# Designing a nanobody against a MaoC-like protein

The surface this nanobody covers has a beta strand with backbone groups free for hydrogen bonding, a neighbouring helix bearing methionines, and the end of another helix off to one side. It belongs to a MaoC-like domain-containing protein from Bacillaceae. All structures and binding effects here come from computation rather than measurement.

Target sequence: MFNLIQWTIKQEDIESYAHASGDHNPIHTDAEYAIKAGLPGCIAHGMLVMALGSRAIDEWCAEPLTSYDARFQAMTYPDEPLAIKGSWINEEAGKGSVIIENEAGEVKMKGIFTVKR

Starting nanobody: QVQLQESGGGLVQPGGSLRLSCAASGFTYRILRDSWVRQAPGKGLEVVSDINPSSGRIYYADSVRGRFTISRDNAKNTLYLQMNSLKPEDTAVYYCAKLIRRGPGRMSHYRGPGTQVTVSS

This is the structural model for those sequences.
């Protein structure tokens, strides 16, 4: 098991990501729009959540990522504390798993990664 | 099975040029971001340039702006990096990386094995 990493996405981070990525879907940046769409407020981009996982993998592993497959299972909200957990599936092959969940144990993303061996 | 293969690296003198290619196969998924990243000896990974194929938006790191040009050939599914006015500081292993949408709620990131670029007198 890798050391737990904790991270909280802020609305500022989401807006910076929208600017840098060009993904201006209003469900990420316009709370009124998100509420009308049936959400409790703005949500983080899937790519931003995936990036938290890759940063954790880079911290855990000296070898560079070669592949990283993410499946999103719930929306991630600003100011929601997240726990990033990981473990080897096959350490000799450089294959591992990463999971991002909130304090209540709600899974946001499950990932499978490989690092160079 | 997704496969990425870089080519075009080598030894070149300062001021020289190289053209890197990244051939991609094994998928028909939409590419969200198509990137060149490099790792110089003893350093971490640096994003050199990337392109969003849908919007055409291009990013260059400040260290390469004006010297490097990223482009794609969609018909050949090939990503290129034209590197001009090369400096010893550009010495690194260069990787292509792709972020791919595989379906609803699923994204995958792939990086090739890399090609060595060495700039030395």
């Amino acid at each position: 098991m890798f050391n737990l990493i904790q991270w909280t996405i802020k609305q500022e981070d989401i807006e910076s990501y929208a600017h840098a990525s060009g993904d201006h879907n209003p469900i990420h940046t316009d709370a009124e729009y998100a509420i009308k769409a049936g959400l409790p407020g703005c949500i983080a981009h899937g790519m931003l959540v995936m990036a938290l996982g890759s940063r954790a993998i880079d911290e855990w592993c000296a070898e560079p990522l070669t592949s990283y497959d993410a499946r999103f299972q719930a929306m991630t909200y600003p100011d929601e504390p997240l726990a990033i957990k990981g473990s080897w599936i096959n350490e000799e092959a450089g294959k591992g798993s990463v999971i991002i969940e909130n304090e209540a144990g709600e899974v946001k993303m499950k990932g499978i990664f490989t690092v160079k061996r | 099975q997704v496969q990425l293969q870089e080519s075009g690296g080598g030894l070149v003198q300062p001021g020289g040029s190289l053209r890197l290619s990244c051939a991609a196969s094994g998928f028909t998924y939409r590419i969200l971001r198509d990137s060149w990243v490099r790792q110089a000896p003893g350093k971490g990974l640096e994003v050199v340039s990337d392109i969003n194929p849908s919007s055409g938006r291009i990013y260059y790191a400040d260290s390469v702006r004006g010297r490097f040009t990223i482009s794609r050939d969609n018909a050949k599914n090939t990503l290129y990096l034209q590197m001009n006015s090369l400096k010893p500081e550009d010495t690194a292993v260069y990787y292509c990386a792709k972020l791919i949408r595989r379906g609803p709620g699923r994204m995958s990131h792939y990086r090739g094995p890399g090609t060595q670029v060495t700039v030395s007198s």

Numbering runs sequentially along each chain, without an antibody scheme. At the start, the binder's third binding loop, CDR3, lies along the target strand. Binder G105, M107, H109 and framework residue R111 make backbone hydrogen bonds with target F72, A70, Y68 and T66, respectively. Binder L99 and M107 rest against target M47 and M50.

Step 1. N52->F is a predicted improvement on the starting design. In the binder's CDR2, asparagine only grazes target S21, while phenylalanine packs against it. Nearby, binder S55 gains a hydrogen bond to the backbone of target S21 and a contact with G22, and binder R57 also reaches S21. Binder R106 loses its salt bridge to target D69. The broad ring may help seat CDR2 on the helix end, and this variant becomes the current lead.

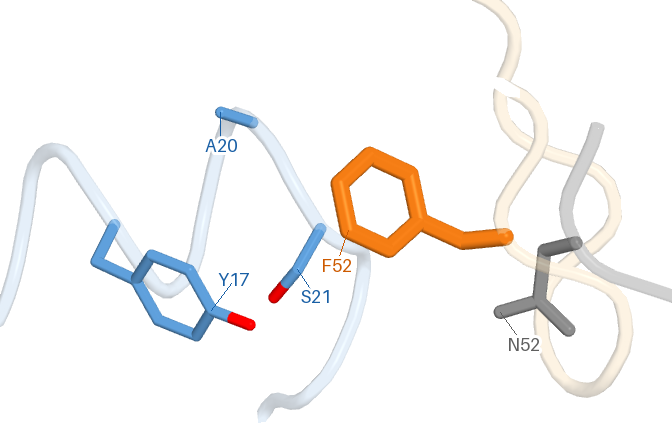
N52->F beside target Y17, A20 and S21, with the old side chain gray, the new one orange and target residues blue. Throughout, dashed lines are the polar contacts of just the one model drawn; the description keeps to bonds found in a majority of the models.

Step 2. The S108->E variant is predicted to bind far worse. In CDR3, serine touches target D69 and hydrogen-bonds to it. Glutamate would put a longer, negative side chain next to that acid, so repulsion and crowding are plausible causes, though the variant cannot be placed reliably on the target. The binder keeps S108.

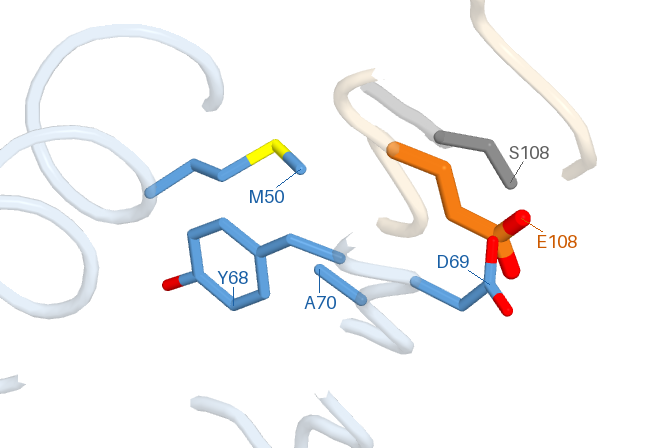
S108->E laid onto the earlier design's pose, near target M50, Y68, D69 and A70.

Step 3. Built from the current lead, the variant with F52->N and R102->N is modelled as the weaker binder. Neither asparagine holds a steady contact, so CDR2 loses the ring's packing against target S21 and CDR3 loses a salt bridge from R102 to target D69. Binder S55 also lets go of target S21 and G22. Either change could be responsible, and neither is kept.

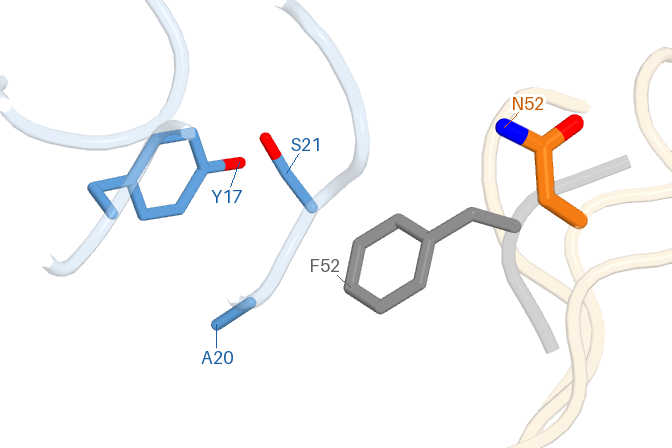
F52->N beside target Y17, A20 and S21.

Step 4. With H109->M, predicted affinity rises. This CDR3 position keeps its backbone hydrogen bond to target Y68, and methionine adds packing against target L65 and Y68. A flexible, nonpolar side chain probably fits these hydrophobic neighbours better than a polar ring does. M109 joins the current lead.

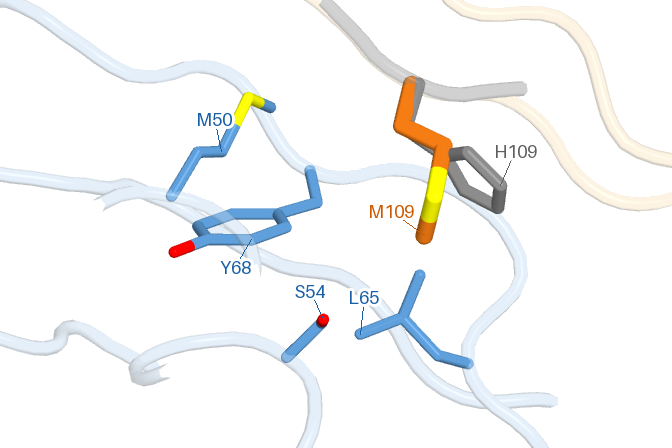
H109->M among target M50, S54, L65 and Y68.

Step 5. R57->N with R106->Y is a computed improvement on the current lead. In CDR2, asparagine keeps arginine's hydrogen bond to the backbone of target H19 but gives up its other contacts with H19, S21 and G22. Binder F52 now reaches target Y17 and A20 too. In CDR3, R106 lies against target R71, positive beside positive, whereas tyrosine keeps the packing and adds a hydrogen bond. Relief of repulsion may help, but the two effects cannot be separated here. Both changes carry forward.

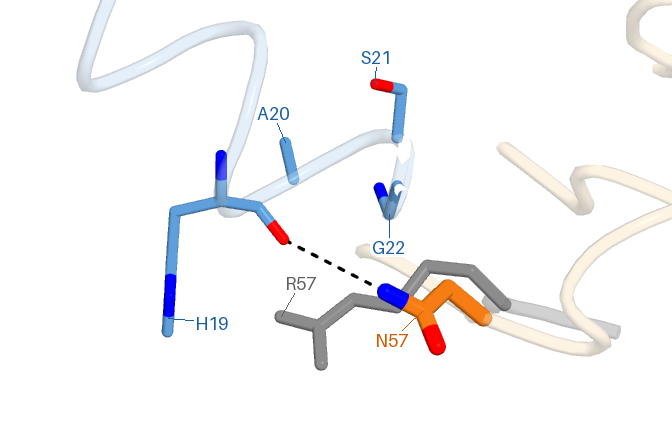
R57->N beside target H19, A20, S21 and G22.

Step 6. The F52->I variant is expected to bind far worse. Where phenylalanine covers target Y17, A20 and S21, isoleucine meets only S21. Binder S55 and N57 lose their hydrogen bonds to the target backbone, and framework L45 parts from target D58. The smaller, branched side chain seems a poor support for CDR2, so F52 stays.

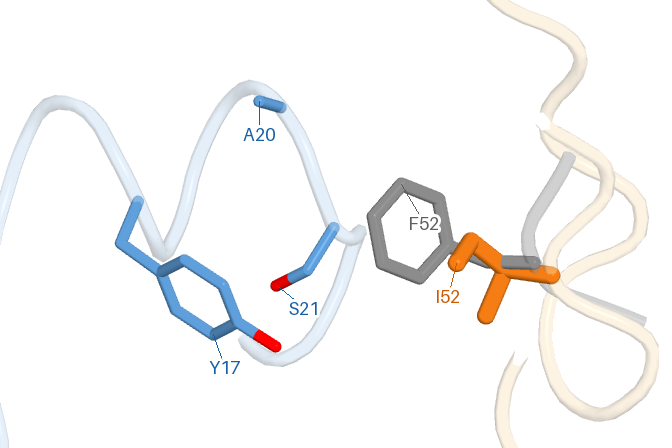
F52->I beside target Y17, A20 and S21.

Step 7. Putting F52->I and Y106->R into the current lead gives a much weaker predicted binder. Isoleucine again touches only target S21, and binder N57 loses its bond to the backbone of target H19. Arginine trades tyrosine's hydrogen bond with target R71 for a meeting of like charges. Since F52->I is very costly alone, arginine's share is unclear. Both changes are dropped.

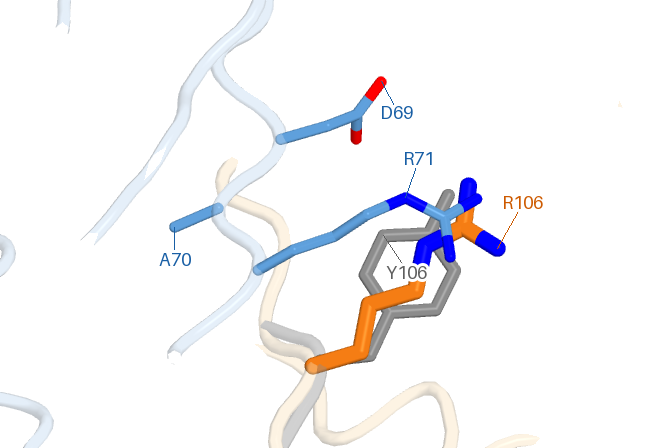
Y106->R beside target D69, A70 and R71.

Step 8. With R33->L and G105->S, modelled affinity falls. In CDR1, an arginine that hardly reaches target Y17 becomes a leucine resting on target M47. In CDR3, serine preserves glycine's backbone bond to target F72, and binder Y106 gains contact with target D69. These apparent gains do not explain the decline. The current lead stands.

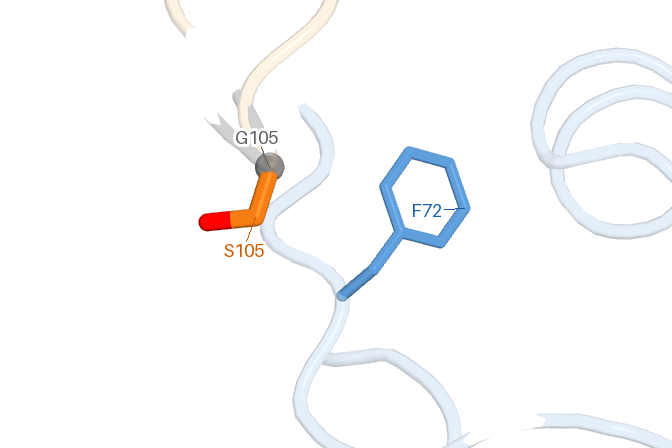
G105->S beside target F72.

Step 9. M107->D makes essentially no predicted difference against the current lead. This CDR3 methionine lies against target G46, M47, M50 and F72. Aspartate keeps only the F72 contact and the backbone hydrogen bond to target A70. Placing a charge at such a nonpolar site would usually be costly, and the contacts do not show why it is tolerated. Perhaps the backbone bond matters most here. M107 is retained.

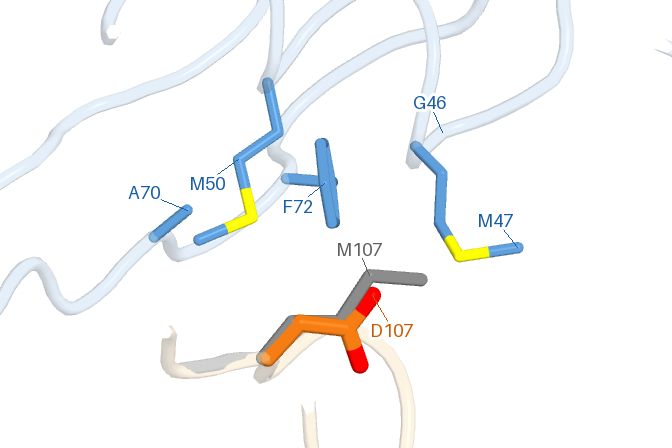
M107->D among target G46, M47, M50, A70 and F72.

Step 10. The variant combining R33->L, L99->A and G105->S is predicted to bind better. Binder L33 meets target M47 as binder L32 leaves it, and S105 keeps the backbone bond to target F72. In CDR3, A99 retains leucine's contact with target M47 but not M50. Binder M109 gains target S54, binder Y106 gains target D69, and binder S55 shifts its hydrogen bond from the backbone of target S21 to that of A20. Only L99->A separates this from step 8, so it makes the difference in this setting, possibly by leaving room for L33. All three changes enter the current lead.

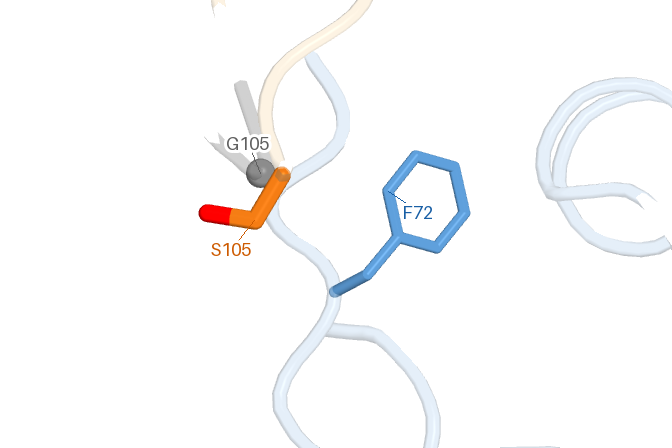
G105->S with target F72 alongside.

Step 11. Made from the current lead, the F52->L variant is by far the weaker binder in the model. Leucine touches target Y17, A20 and S21, just as phenylalanine does. Binder S54 and S55 even gain hydrogen bonds to the backbone of target S21, and binder L32 returns to target M47. The contacts alone do not account for the loss, but together with the isoleucine result it suggests that a flat aromatic ring matters. F52 remains.

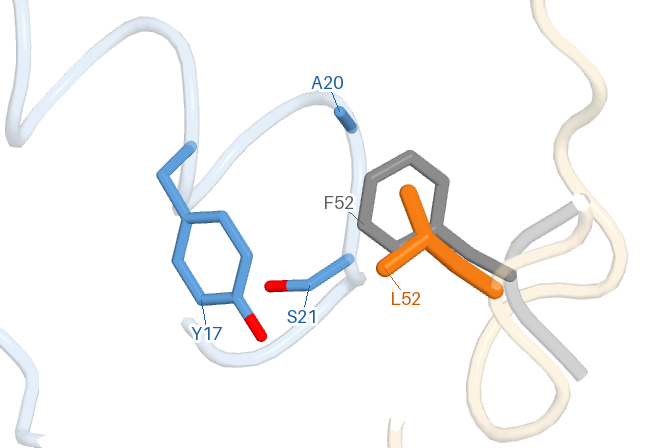
F52->L beside target Y17, A20 and S21.

Step 12. With F52->L, Y106->W and Y110->H, expected affinity falls sharply. Leucine now misses target A20. In CDR3, tryptophan keeps target R71 but loses D69, and histidine only skims target T66 and S67, where tyrosine sat against S67. Binder S108 loses its hydrogen bond to target D69, while binder S54 and S55 gain bonds to target S21. F52->L could explain the drop by itself, leaving the other changes hard to judge. None is kept.

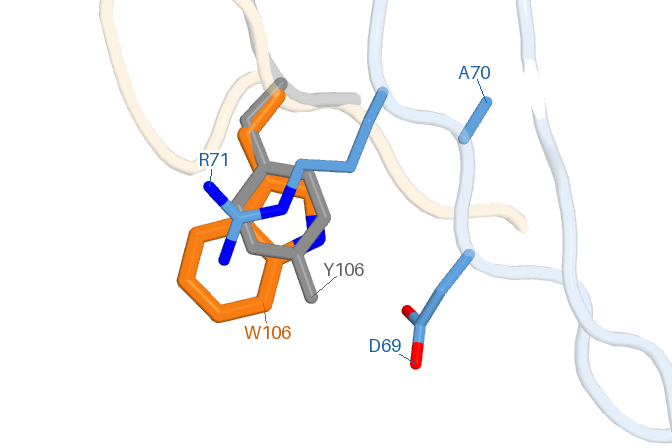
Y106->W beside target D69, A70 and R71.

Step 13. M109->H is a predicted regression from the current lead. Histidine keeps the backbone bond to target Y68 and this time packs against L65 and Y68, but it lacks methionine's contact with target S54. As in step 4, the flexible, nonpolar chain appears to fit better between the target's strand and helix. M109 stays.

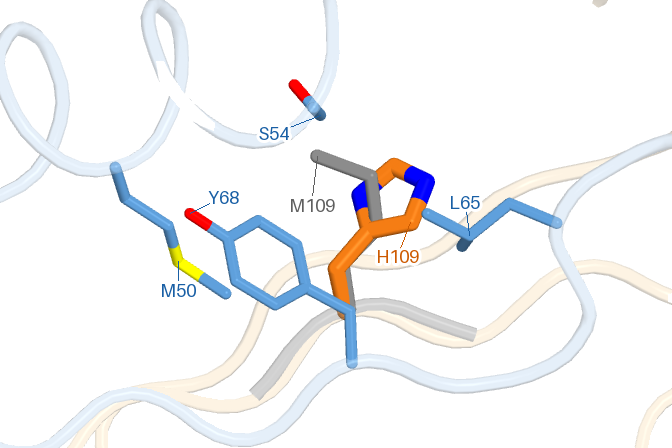
M109->H among target M50, S54, L65 and Y68.

Step 14. The variant with S55->G, S105->P and Y106->P is computed to bind far worse. It has no dependable pose, so any explanation rests on the old contacts. Glycine removes the side chain through which binder S55 bonds to the backbone of target A20. Proline lacks an amide hydrogen and restricts the backbone, so two in a row could disrupt CDR3's pairing with target F72, besides removing tyrosine's packing against target D69 and R71. All three are discarded.

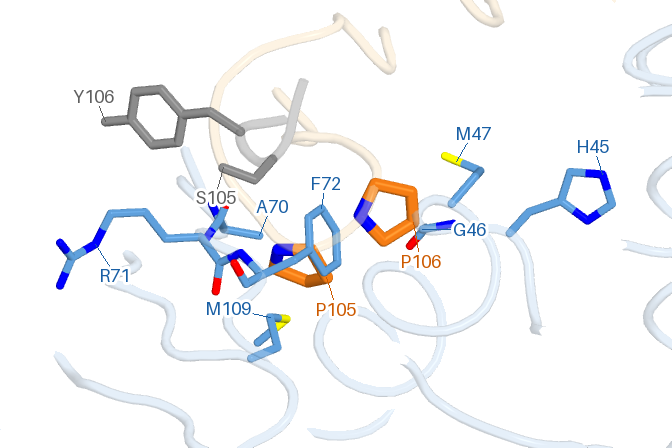
S105->P and Y106->P laid onto the earlier design's pose, near target M47, A70, R71 and F72.

Step 15. Adding S55->Q, N57->M and Y110->T to the current lead yields a much weaker modelled binder. In CDR2, S55 and N57 hydrogen-bond to the target backbone at H19 and A20. Their replacements lose those bonds, with glutamine leaning on target G22 and methionine barely reaching the surface. Threonine gives up most of tyrosine's contact with target S67, and binder M109 leaves target S54. Short polar side chains may suit the helix end better, though no single change can be blamed. The current lead holds.

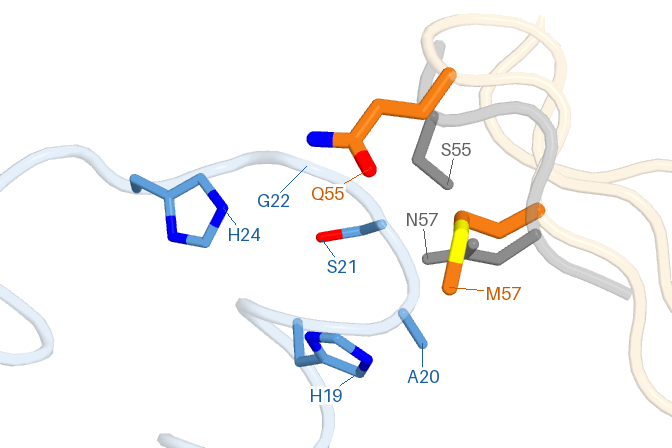
S55->Q and N57->M beside target H19, A20, S21, G22 and H24.

Step 16. With S105->G, predicted affinity stays about where it was. Both residues make the same backbone hydrogen bond to target F72, which needs no side chain. This suggests that serine contributes little to the gain in step 10. The current lead keeps S105.

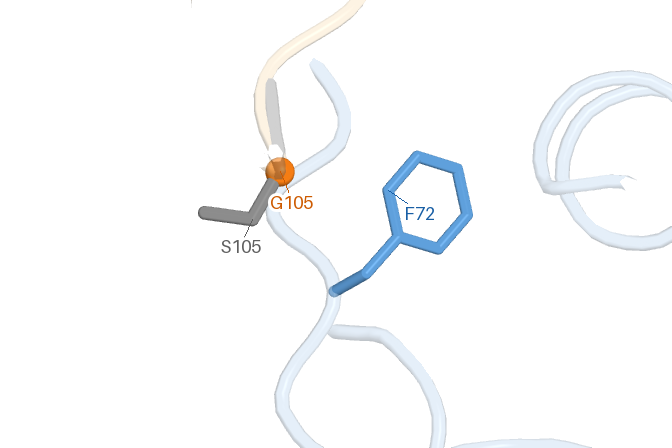
S105->G beside target F72.

The best design overall is the one from step 10, predicted to bind far better than the start and with a confidently modelled interface. It carries R33->L, N52->F, R57->N, L99->A, G105->S, R106->Y and H109->M.

Final nanobody: QVQLQESGGGLVQPGGSLRLSCAASGFTYRILLDSWVRQAPGKGLEVVSDIFPSSGNIYYADSVRGRFTISRDNAKNTLYLQMNSLKPEDTAVYYCAKAIRRGPSYMSMYRGPGTQVTVSS

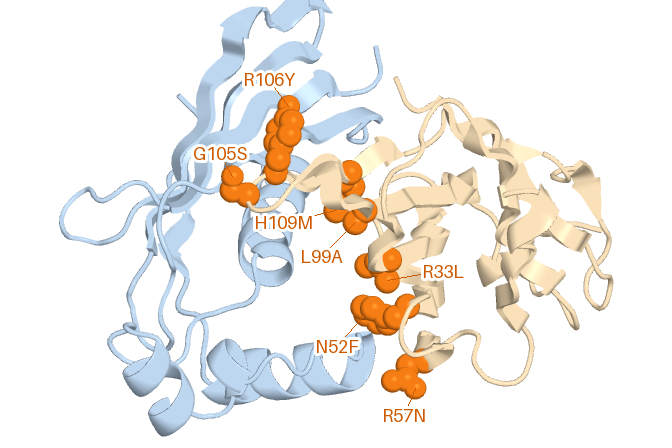
The whole final complex, with the target pale blue, the binder pale orange and side chains that differ from the start as orange spheres.

For this target, the predictions favor a binder that pairs its backbone with the target strand through positions 105, 107, 109 and 111, while CDR2 covers the helix end. The clearest side-chain preferences are phenylalanine at binder 52, against target Y17, A20 and S21, and methionine at binder 109, against target S54, L65 and Y68. A small alanine at binder 99 is favored when L33 shares target M47 with it. Binder 105 accepts glycine or serine, and 107 tolerates aspartate as well as methionine.

Support for the rest comes from combined changes and is less certain: short hydrogen bond donors at binder 55 and 57, arginine at 102 facing target D69, and tyrosines at 106 and 110 against target R71 and S67. The predictions argue against replacing the ring at binder 52 with leucine or isoleucine, against putting glutamate in place of binder S108 beside target D69, and probably against prolines in the stretch of CDR3 that pairs with the strand.